# Designing a minibinder for the UPF0235 protein BECKG1743F_GA0114225_111922

The target is UPF0235 protein BECKG1743F_GA0114225_111922 from unclassified Candidatus Kentron.

Target sequence: MPRDTLILEILVQPRANRNEVAGIHGDRLKIRVTAPPVEGKANEQIIKLLAKVFGVPKSHVMVLCGARSRNKRIGVRNPCIYPDWMKR

Starting binder sequence: GLPKSETFTLSADGNELTITVNFRENGGLWVKVVYKGRELIYFVSKSKRDRYVKFLEKYLPKLSEKEVKKLMKLADEDPEKFREAMEERVEKVQ

A model of the two together, with the target as the first chain:
């Protein structure tokens, strides 16, 4: 069966008011998270957010690179829903 | 802006890999790579768009069979490294 992969370059804005996708900023998709800059918590919030956005289980969302950085590369396996900001 | 796309094809040993670029209203480019029924999708920013397209139009057709097979293997086995290999080649375009 085909296995689809979506790769996203992410810029993380920590300590924000809510978890949300803020849009494409330069080369990166900007994502706001409420977590402090402590590693792990921000990644967990990003994984949860993107899983919901793309309609996949959390196990299909993986941090490929930059786990300890605001600049992250994220893989999404078999996305089911494509959000409006990808269609524009 | 009007939706626009272009498709490019690599062939080796009876296999075909296609690269479709879709120009988006934000000036960037969504790249879709299809190989063996699998899709890889990634974004290319406006700042890198013109080099990326120039690579596909002018340099992609000039790749050796060995280079084509390397890219096909990456697309099949490691989509992230495929994307990296493409970016490395694009960065060398004048």
């Amino acid at each position: 069966m085909p296995r689809d992969t979506l790769i996203l370059e992410i810029l993380v804005q920590p300590r924000a008011n809510r978890n949300e996708v803020a849009g494409i900023h330069g080369d990166r998709l900007k994502i706001r998270v409420t977590a402090p800059p402590v590693e792990g918590k921000a990644n967990e919030q990003i994984i949860k957010l993107l899983a919901k956005v793309f309609g996949v289980p959390k196990s299909h969302v993986m941090v490929l690179c930059g786990a300890r950085s605001r600049n992250k590369r994220i893989g999404v396996r078999n996305p089911c829903i494509y959000p409006d900001w990808m269609k524009r | 802006g009007l939706p626009k796309s272009e498709t490019f094809t690599l062939s080796a040993d009876g296999n075909e890999l296609t690269i479709t670029v879709n120009f988006r209203e934000n000036g960037g480019l969504w790249v879709k790579v299809v190989y063996k029924g699998r899709e890889l999708i990634y974004f290319v920013s406006k700042s890198k768009r013109d080099r990326y397209v120039k690579f596909l139009e002018k340099y992609l057709p000039k790749l050796s069979e060995k280079e084509v097979k390397k890219l096909m293997k990456l697309a099949d086995e490691d989509p992230e490294k495929f994307r990296e290999a493409m970016e490395e080649r694009v960065e060398k375009v004048q």

All structures and binding outcomes here are computed predictions, not measurements.

## Step 1: arginine 24 to leucine, arginine 38 to leucine

On the binder's second strand, Arg24 hydrogen-bonds to the backbone of target Lys87 and rests against target Arg88. On its fourth strand, Arg38 lies against target Arg3. Changing both to leucine brings a large predicted loss, and no reliable complex emerges. Leucine's side chain cannot hydrogen-bond and may suit these polar neighbours poorly. The starting sequence remains the working design.

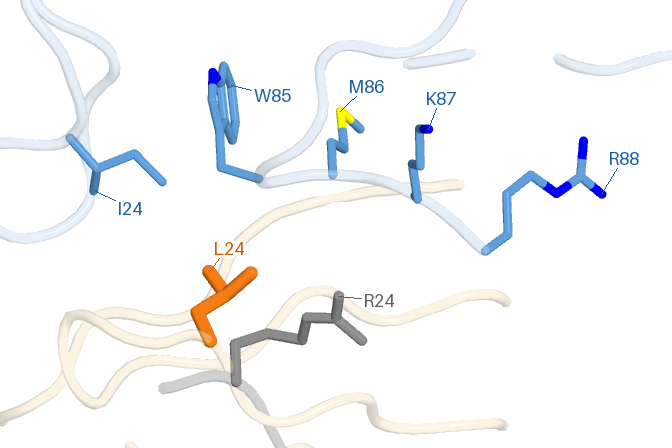
Arginine 24 to leucine near target Met86, Lys87 and Arg88, with the old side chain gray, the new one orange and target residues blue. Each close-up shows one of several predicted models, with close polar atoms joined by dashes; only those that persist from model to model count as bonds in the text.

## Step 2: glutamate 25 to isoleucine, serine 45 to alanine

Both positions sit in binder loops, where Glu25 forms a salt bridge with target Arg88 and Ser45 hydrogen-bonds to target Asp27. The pair is predicted to diminish binding and is dropped. The binder's placement becomes uncertain, perhaps because neither new side chain can maintain those polar interactions.

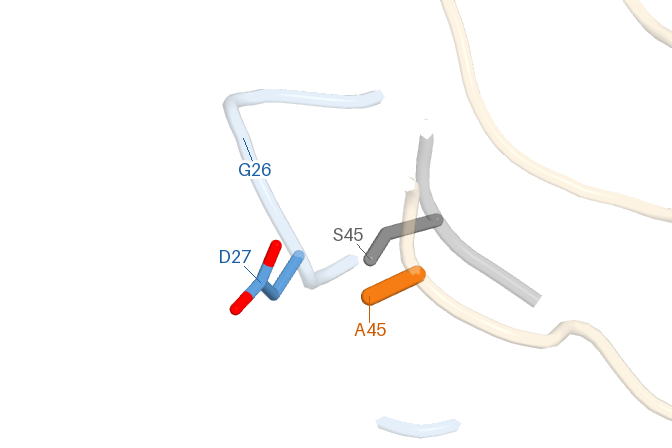
Serine 45 to alanine, beside target Gly26 and Asp27.

## Step 3: arginine 38 to isoleucine, tyrosine 42 to phenylalanine

Along the binder's fourth strand, Arg38 meets target Arg3, while Tyr42 only grazes target Ile7. A large predicted loss follows, leaving the working design unchanged. Both replacements remove polar groups, but without a dependable model of the complex the cause stays open.

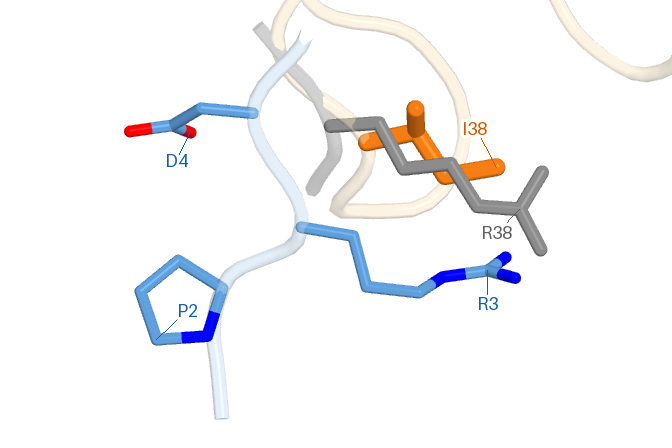
Arginine 38 to isoleucine, near target Pro2, Arg3 and Asp4.

## Step 4: glutamate 39 to tyrosine, leucine 40 to glutamate, isoleucine 41 to leucine

This stretch of the binder pairs with a target strand. Glu39 makes backbone hydrogen bonds with target Asp4 and Thr5, and Leu40 covers target Thr5 and Ile7. Ile41 bonds to the backbones of those last two and touches target Leu6 and Tyr82.

The replacements are predicted to diminish binding sharply and are discarded. No clear arrangement is found, though a charge against the hydrophobic target Ile7 is a plausible liability.

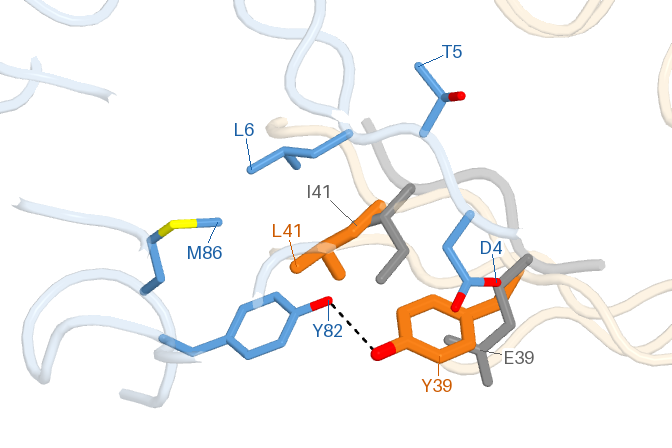
Glutamate 39 to tyrosine and isoleucine 41 to leucine, with target Asp4, Thr5, Leu6 and Tyr82.

## Step 5: arginine 24 to histidine, isoleucine 41 to leucine

Binder Arg24 engages target Lys87 and Arg88, while binder Ile41 pairs with the target strand and contacts target Leu6 and Tyr82. Predicted binding is essentially unchanged, and the pair is not adopted.

Binder Leu41 preserves the isoleucine's contacts. Binder His24 shifts to target Ile24 and hydrogen-bonds to the backbone of target Trp85, possibly making up for the bond that arginine supplied.

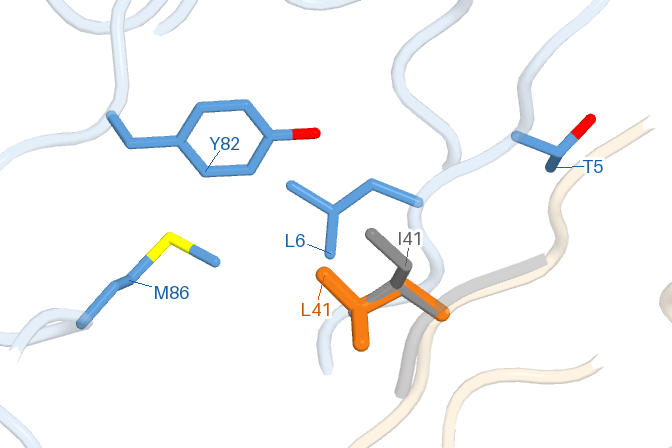
Isoleucine 41 to leucine, among target Thr5, Leu6, Tyr82 and Met86.

## Step 6: arginine 38 to asparagine, phenylalanine 43 to glycine

Binder Arg38 leans on target Arg3, and binder Phe43, farther along the same strand, on target Ile24. The result is a large predicted loss with no trustworthy placement, so neither replacement stays. Glycine removes a hydrophobic contact and tends to destabilize strands, although the asparagine may also contribute.

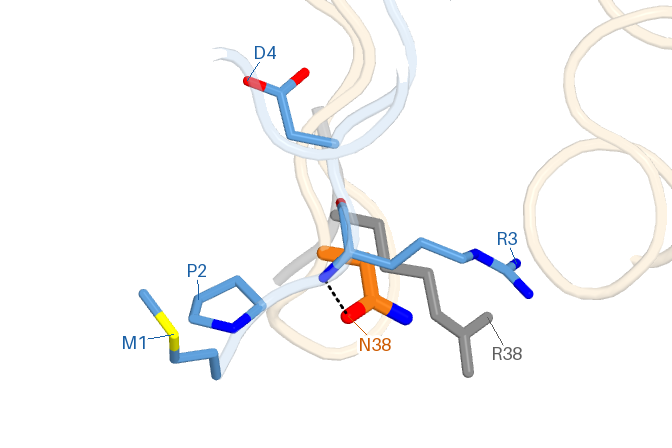
Arginine 38 to asparagine, alongside target Met1 through Asp4.

## Step 7: glutamate 39 to threonine, arginine 83 to phenylalanine

Binder Glu39 pairs with the target strand but holds its negative charge near target Asp4. In the binder's third helix, Arg83 touches target Ile7 and forms a salt bridge with target Glu9, while lying near the positive target Arg73.

Together the replacements yield a large predicted gain and become the working design. Binder Thr39 still touches target Asp4 and bonds to the backbone of target Thr5. Binder Phe83 settles against target Ile7 and Arg73, and binder Glu87 gains a salt bridge with that arginine, despite nearing target Glu9. Relief of charge repulsion at both replaced positions may explain the gain, but their shares cannot be separated.

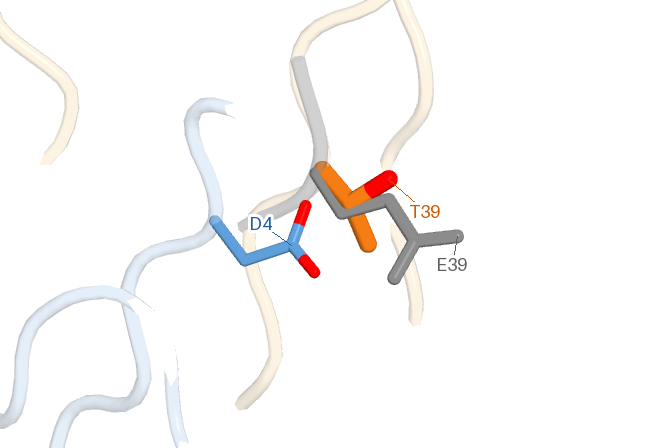
Glutamate 39 to threonine, next to target Asp4.

## Step 8: leucine 40 to phenylalanine, serine 45 to leucine

Binder Leu40 sits over target Thr5 and Ile7, and binder Ser45 hydrogen-bonds to target Asp27. These larger side chains are predicted to diminish binding greatly and are set aside. The complex is too uncertain to inspect, but phenylalanine may crowd the paired strands, and leucine lacks serine's hydroxyl.

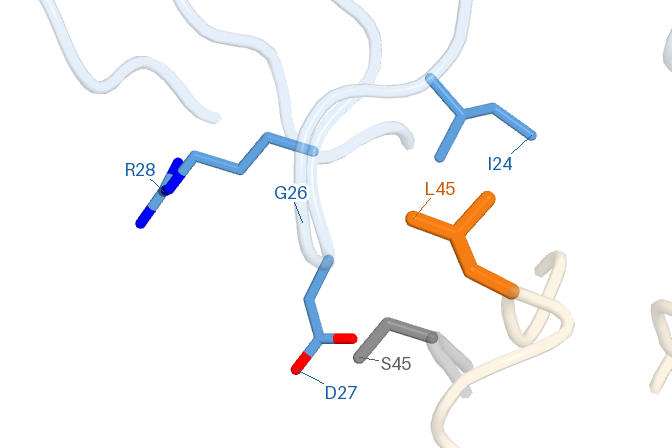
Serine 45 to leucine, near target Gly26, Asp27 and Arg28.

## Step 9: tryptophan 30 to tyrosine, leucine 40 to serine

Trp30, on the binder's third strand, contacts target Met86, while binder Leu40 contacts target Thr5 and Ile7. The working design stays, as this pair gives a large predicted loss and no credible bound structure. Both replacements shrink hydrophobic side chains, which probably leaves the target's nonpolar surface less well covered.

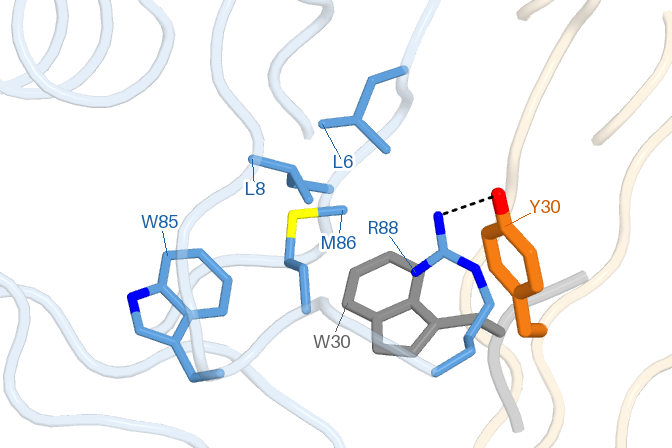
Tryptophan 30 to tyrosine, with target Leu6, Leu8, Trp85 and Met86.

## Step 10: glutamate 25 to lysine, serine 47 to lysine

Binder Glu25 now only brushes target Arg88, and Ser47, in the binder's first helix, hydrogen-bonds to target Asp27. Predicted binding holds about level, and the lysines are not kept. Binder Lys25 finds no lasting partner, and binder Lys47 scarcely reaches target Asp27. Both positions appear peripheral in this design.

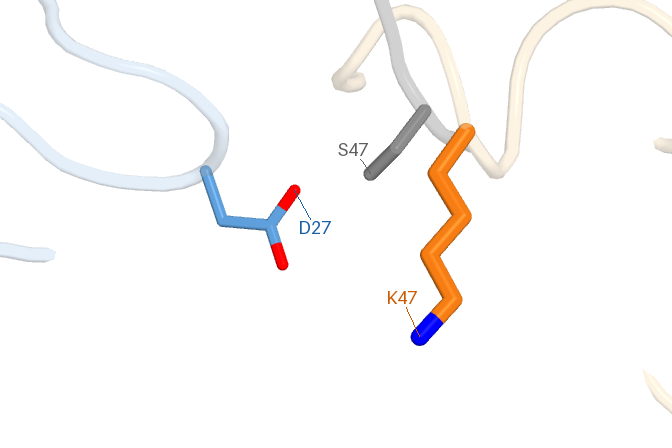
Serine 47 to lysine, beside target Asp27.

## Step 11: arginine 24 to lysine, glutamate 80 to arginine

Binder Arg24 bonds to the backbone of target Lys87 and touches target Arg88. Glu80, in the binder's third helix, touches target Leu64 and forms a salt bridge with target Arg73. This combination is predicted to diminish binding and is left behind.

Binder Lys24 reproduces the arginine's contacts. Binder Arg80 hydrogen-bonds to the backbone of target Leu64 but gives up the salt bridge. Adding positive charge in the region of target Arg73 is the likelier problem, though it is not tested alone.

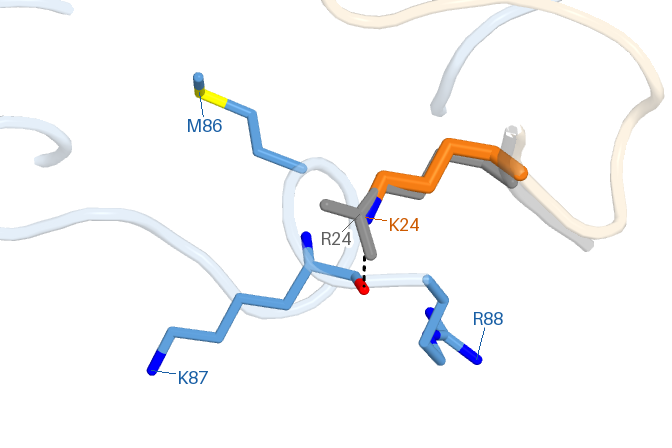
Arginine 24 to lysine, near target Met86, Lys87 and Arg88.

## Step 12: arginine 38 to histidine, glutamate 87 to lysine

Binder Arg38 presses against the similarly charged target Arg3. Glu87, in the binder's third helix, forms a salt bridge with target Arg73 but sits near the negative target Glu9. The outcome is a predicted gain, and both replacements join the working design.

Binder His38 stays against target Arg3 and hydrogen-bonds to its backbone, while binder Thr39 adds hydrogen bonds to target Arg3 and Asp4. Binder Lys87 swaps partners, pairing with target Glu9 while facing like charge at target Arg73. The extended strand pairing may be what helps. Charge removal alone seems insufficient, since leucine, isoleucine and asparagine at binder position 38 all accompanied predicted losses.

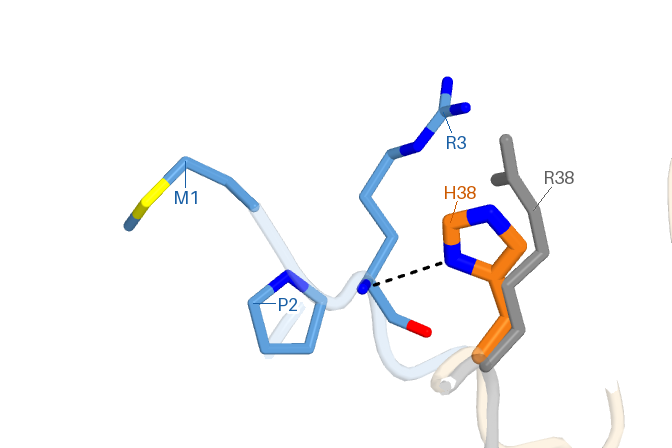
Arginine 38 to histidine, with target Met1, Pro2 and Arg3.

## Step 13: isoleucine 41 to threonine, glutamate 80 to valine, phenylalanine 83 to methionine

Binder Ile41 pairs with the target strand and touches target Leu6 and Tyr82. Binder Glu80 touches target Leu64 and forms a salt bridge with target Arg73, and binder Phe83 spans target Ile7, Glu9 and Arg73. This set is predicted to boost binding and is carried forward.

Binder Thr41 loses target Tyr82 but keeps the strand pairing and the contact with target Leu6. Binder Val80 and Met83 both converge on target Ile7. Elsewhere, binder Arg24 gains a hydrogen bond to the backbone of target Met86, binder Glu25 rests on target Arg88, and binder Ser47 releases target Asp27. Better hydrophobic enclosure of target Ile7 may outweigh the lost salt bridge, though no single replacement can be credited.

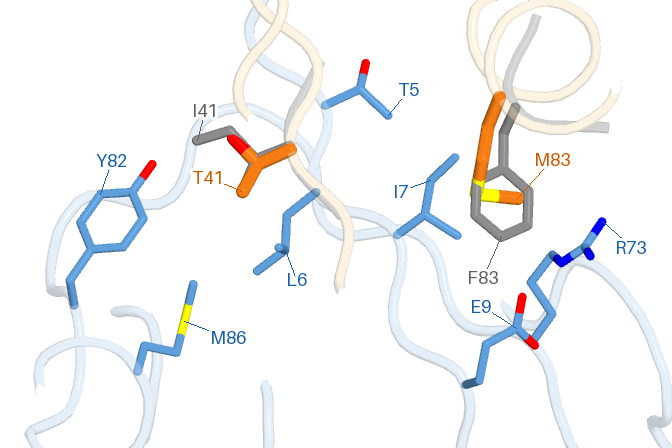
Isoleucine 41 to threonine and phenylalanine 83 to methionine, with target Thr5, Leu6, Ile7, Glu9 and Arg73.

## Step 14: glutamate 25 to lysine, phenylalanine 43 to leucine

Binder Glu25 lies against target Arg88, and binder Phe43 against target Ile24. A predicted loss results, so the pair is dropped.

Binder Lys25 hardly meets target Arg88, and binder Leu43 moves to target Asp27. Binder Arg24 shifts toward target Ile24, losing its bond to target Met86, and binder Trp30 loses target Leu8. Since the same lysine appeared tolerated in step 10, on an earlier design, the missing aromatic ring is the stronger suspect.

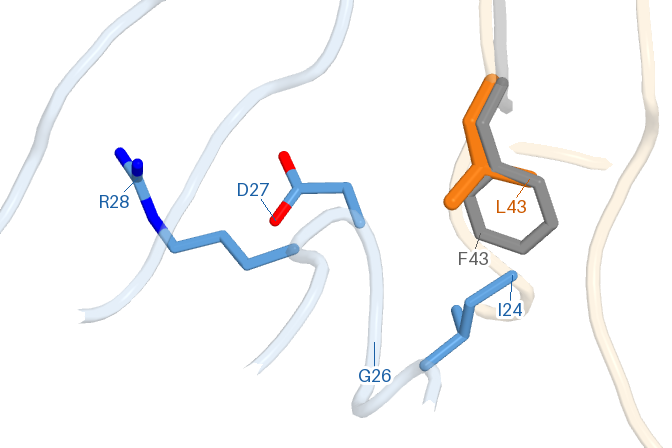
Phenylalanine 43 to leucine, near target Ile24, Gly26 and Asp27.

## Step 15: tyrosine 42 to phenylalanine, glutamate 77 to aspartate, glutamate 84 to lysine

Binder Tyr42 skims target Ile7, and Glu77, in the binder's second helix, has no persistent target contact. Glu84, in its third helix, forms a salt bridge with target Arg73. The replacements are predicted to diminish binding substantially and are not retained.

Binder Phe42 and Asp77 make only marginal contacts, while binder Lys84 turns attraction to target Arg73 into repulsion. That reversal is the most evident explanation, although Phe42 also featured in the large predicted loss of step 3.

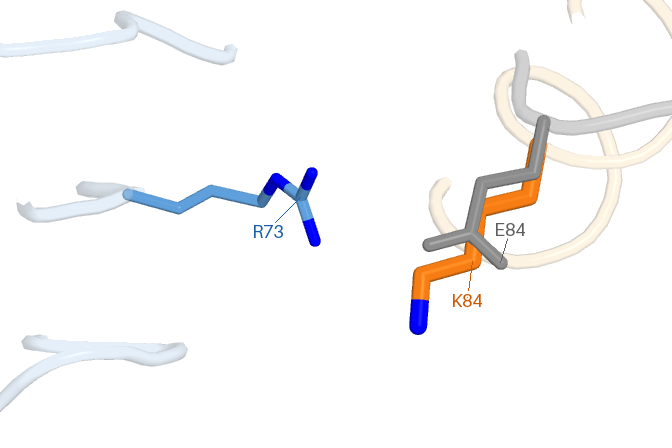
Glutamate 84 to lysine, beside target Arg73.

## Step 16: glutamate 25 to tyrosine, tryptophan 30 to tyrosine, leucine 40 to valine

Binder Glu25 touches target Arg88, and binder Leu40 covers target Thr5 and Ile7. Binder Trp30 nestles among target Leu8, Ile24, Trp85 and Met86, hydrogen-bonding to the methionine's backbone. With a large predicted loss, the set is discarded.

Binder Tyr25 keeps target Arg88, but binder Tyr30 only grazes target Tyr82 and Met86, and binder Val40 loses target Thr5. Binder Phe43 leaves target Ile24 for target Leu8 and Met86, and binder Arg24 loses its bond to that methionine. Tyrosine probably cannot fill the tryptophan's space, and the shorter valine may add to the cost.

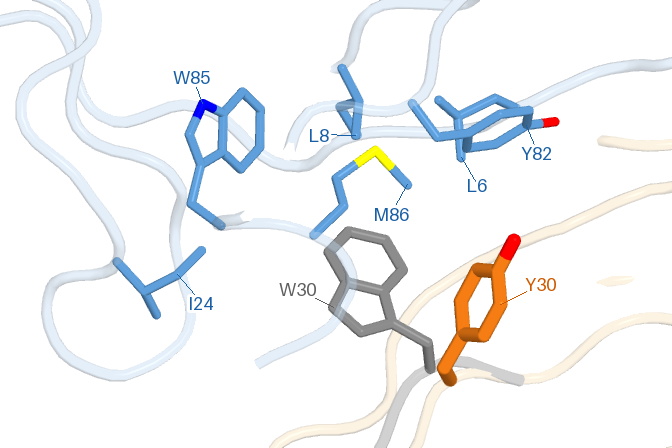
Tryptophan 30 to tyrosine, among target Leu8, Ile24, Tyr82, Trp85 and Met86.

## The final design

The best design comes from step 13 and carries His38, Thr39, Thr41, Val80, Met83 and Lys87. It shows a large predicted gain over the start, with a confidently modelled interface.

Final binder sequence: GLPKSETFTLSADGNELTITVNFRENGGLWVKVVYKGHTLTYFVSKSKRDRYVKFLEKYLPKLSEKEVKKLMKLADEDPVKFMEAMKERVEKVQ

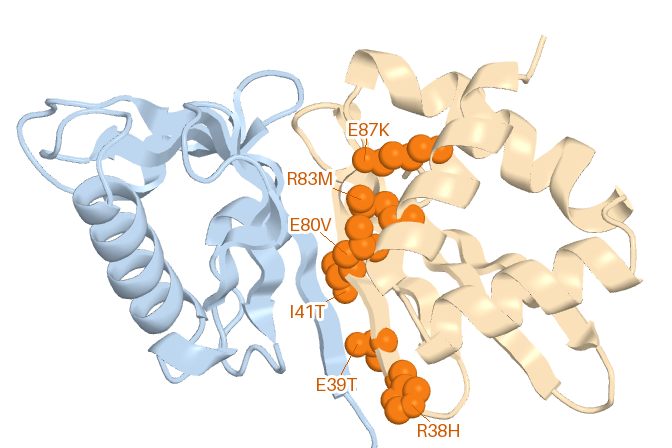
The whole final complex, with the target pale blue, the binder pale orange and side chains that differ from the start as orange spheres.

## What this target wants from a binder

The predictions favor a binder strand paired with target Arg3 through Ile7, with histidine at binder position 38 and threonines at 39 and 41. Around target Ile7 they favor medium-sized hydrophobic side chains: binder Leu40, Val80 and Met83. Binder Trp30 and Phe43 supply large aromatic rings for the patch formed by target Leu8, Ile24, Trp85 and Met86.

At the edges, the favored groups are a hydrogen-bond donor at binder position 24 for the backbone of the target's C-terminal residues, binder Ser45 for target Asp27, and binder Glu84 for target Arg73.

The predictions argue against like charges facing target Arg3 or Asp4, positive charge at binder positions 80 and 84, smaller side chains at 30 and 43, and replacing binder Leu40, Tyr42 or Ser45. Because every step combines replacements, each of these preferences remains an inference.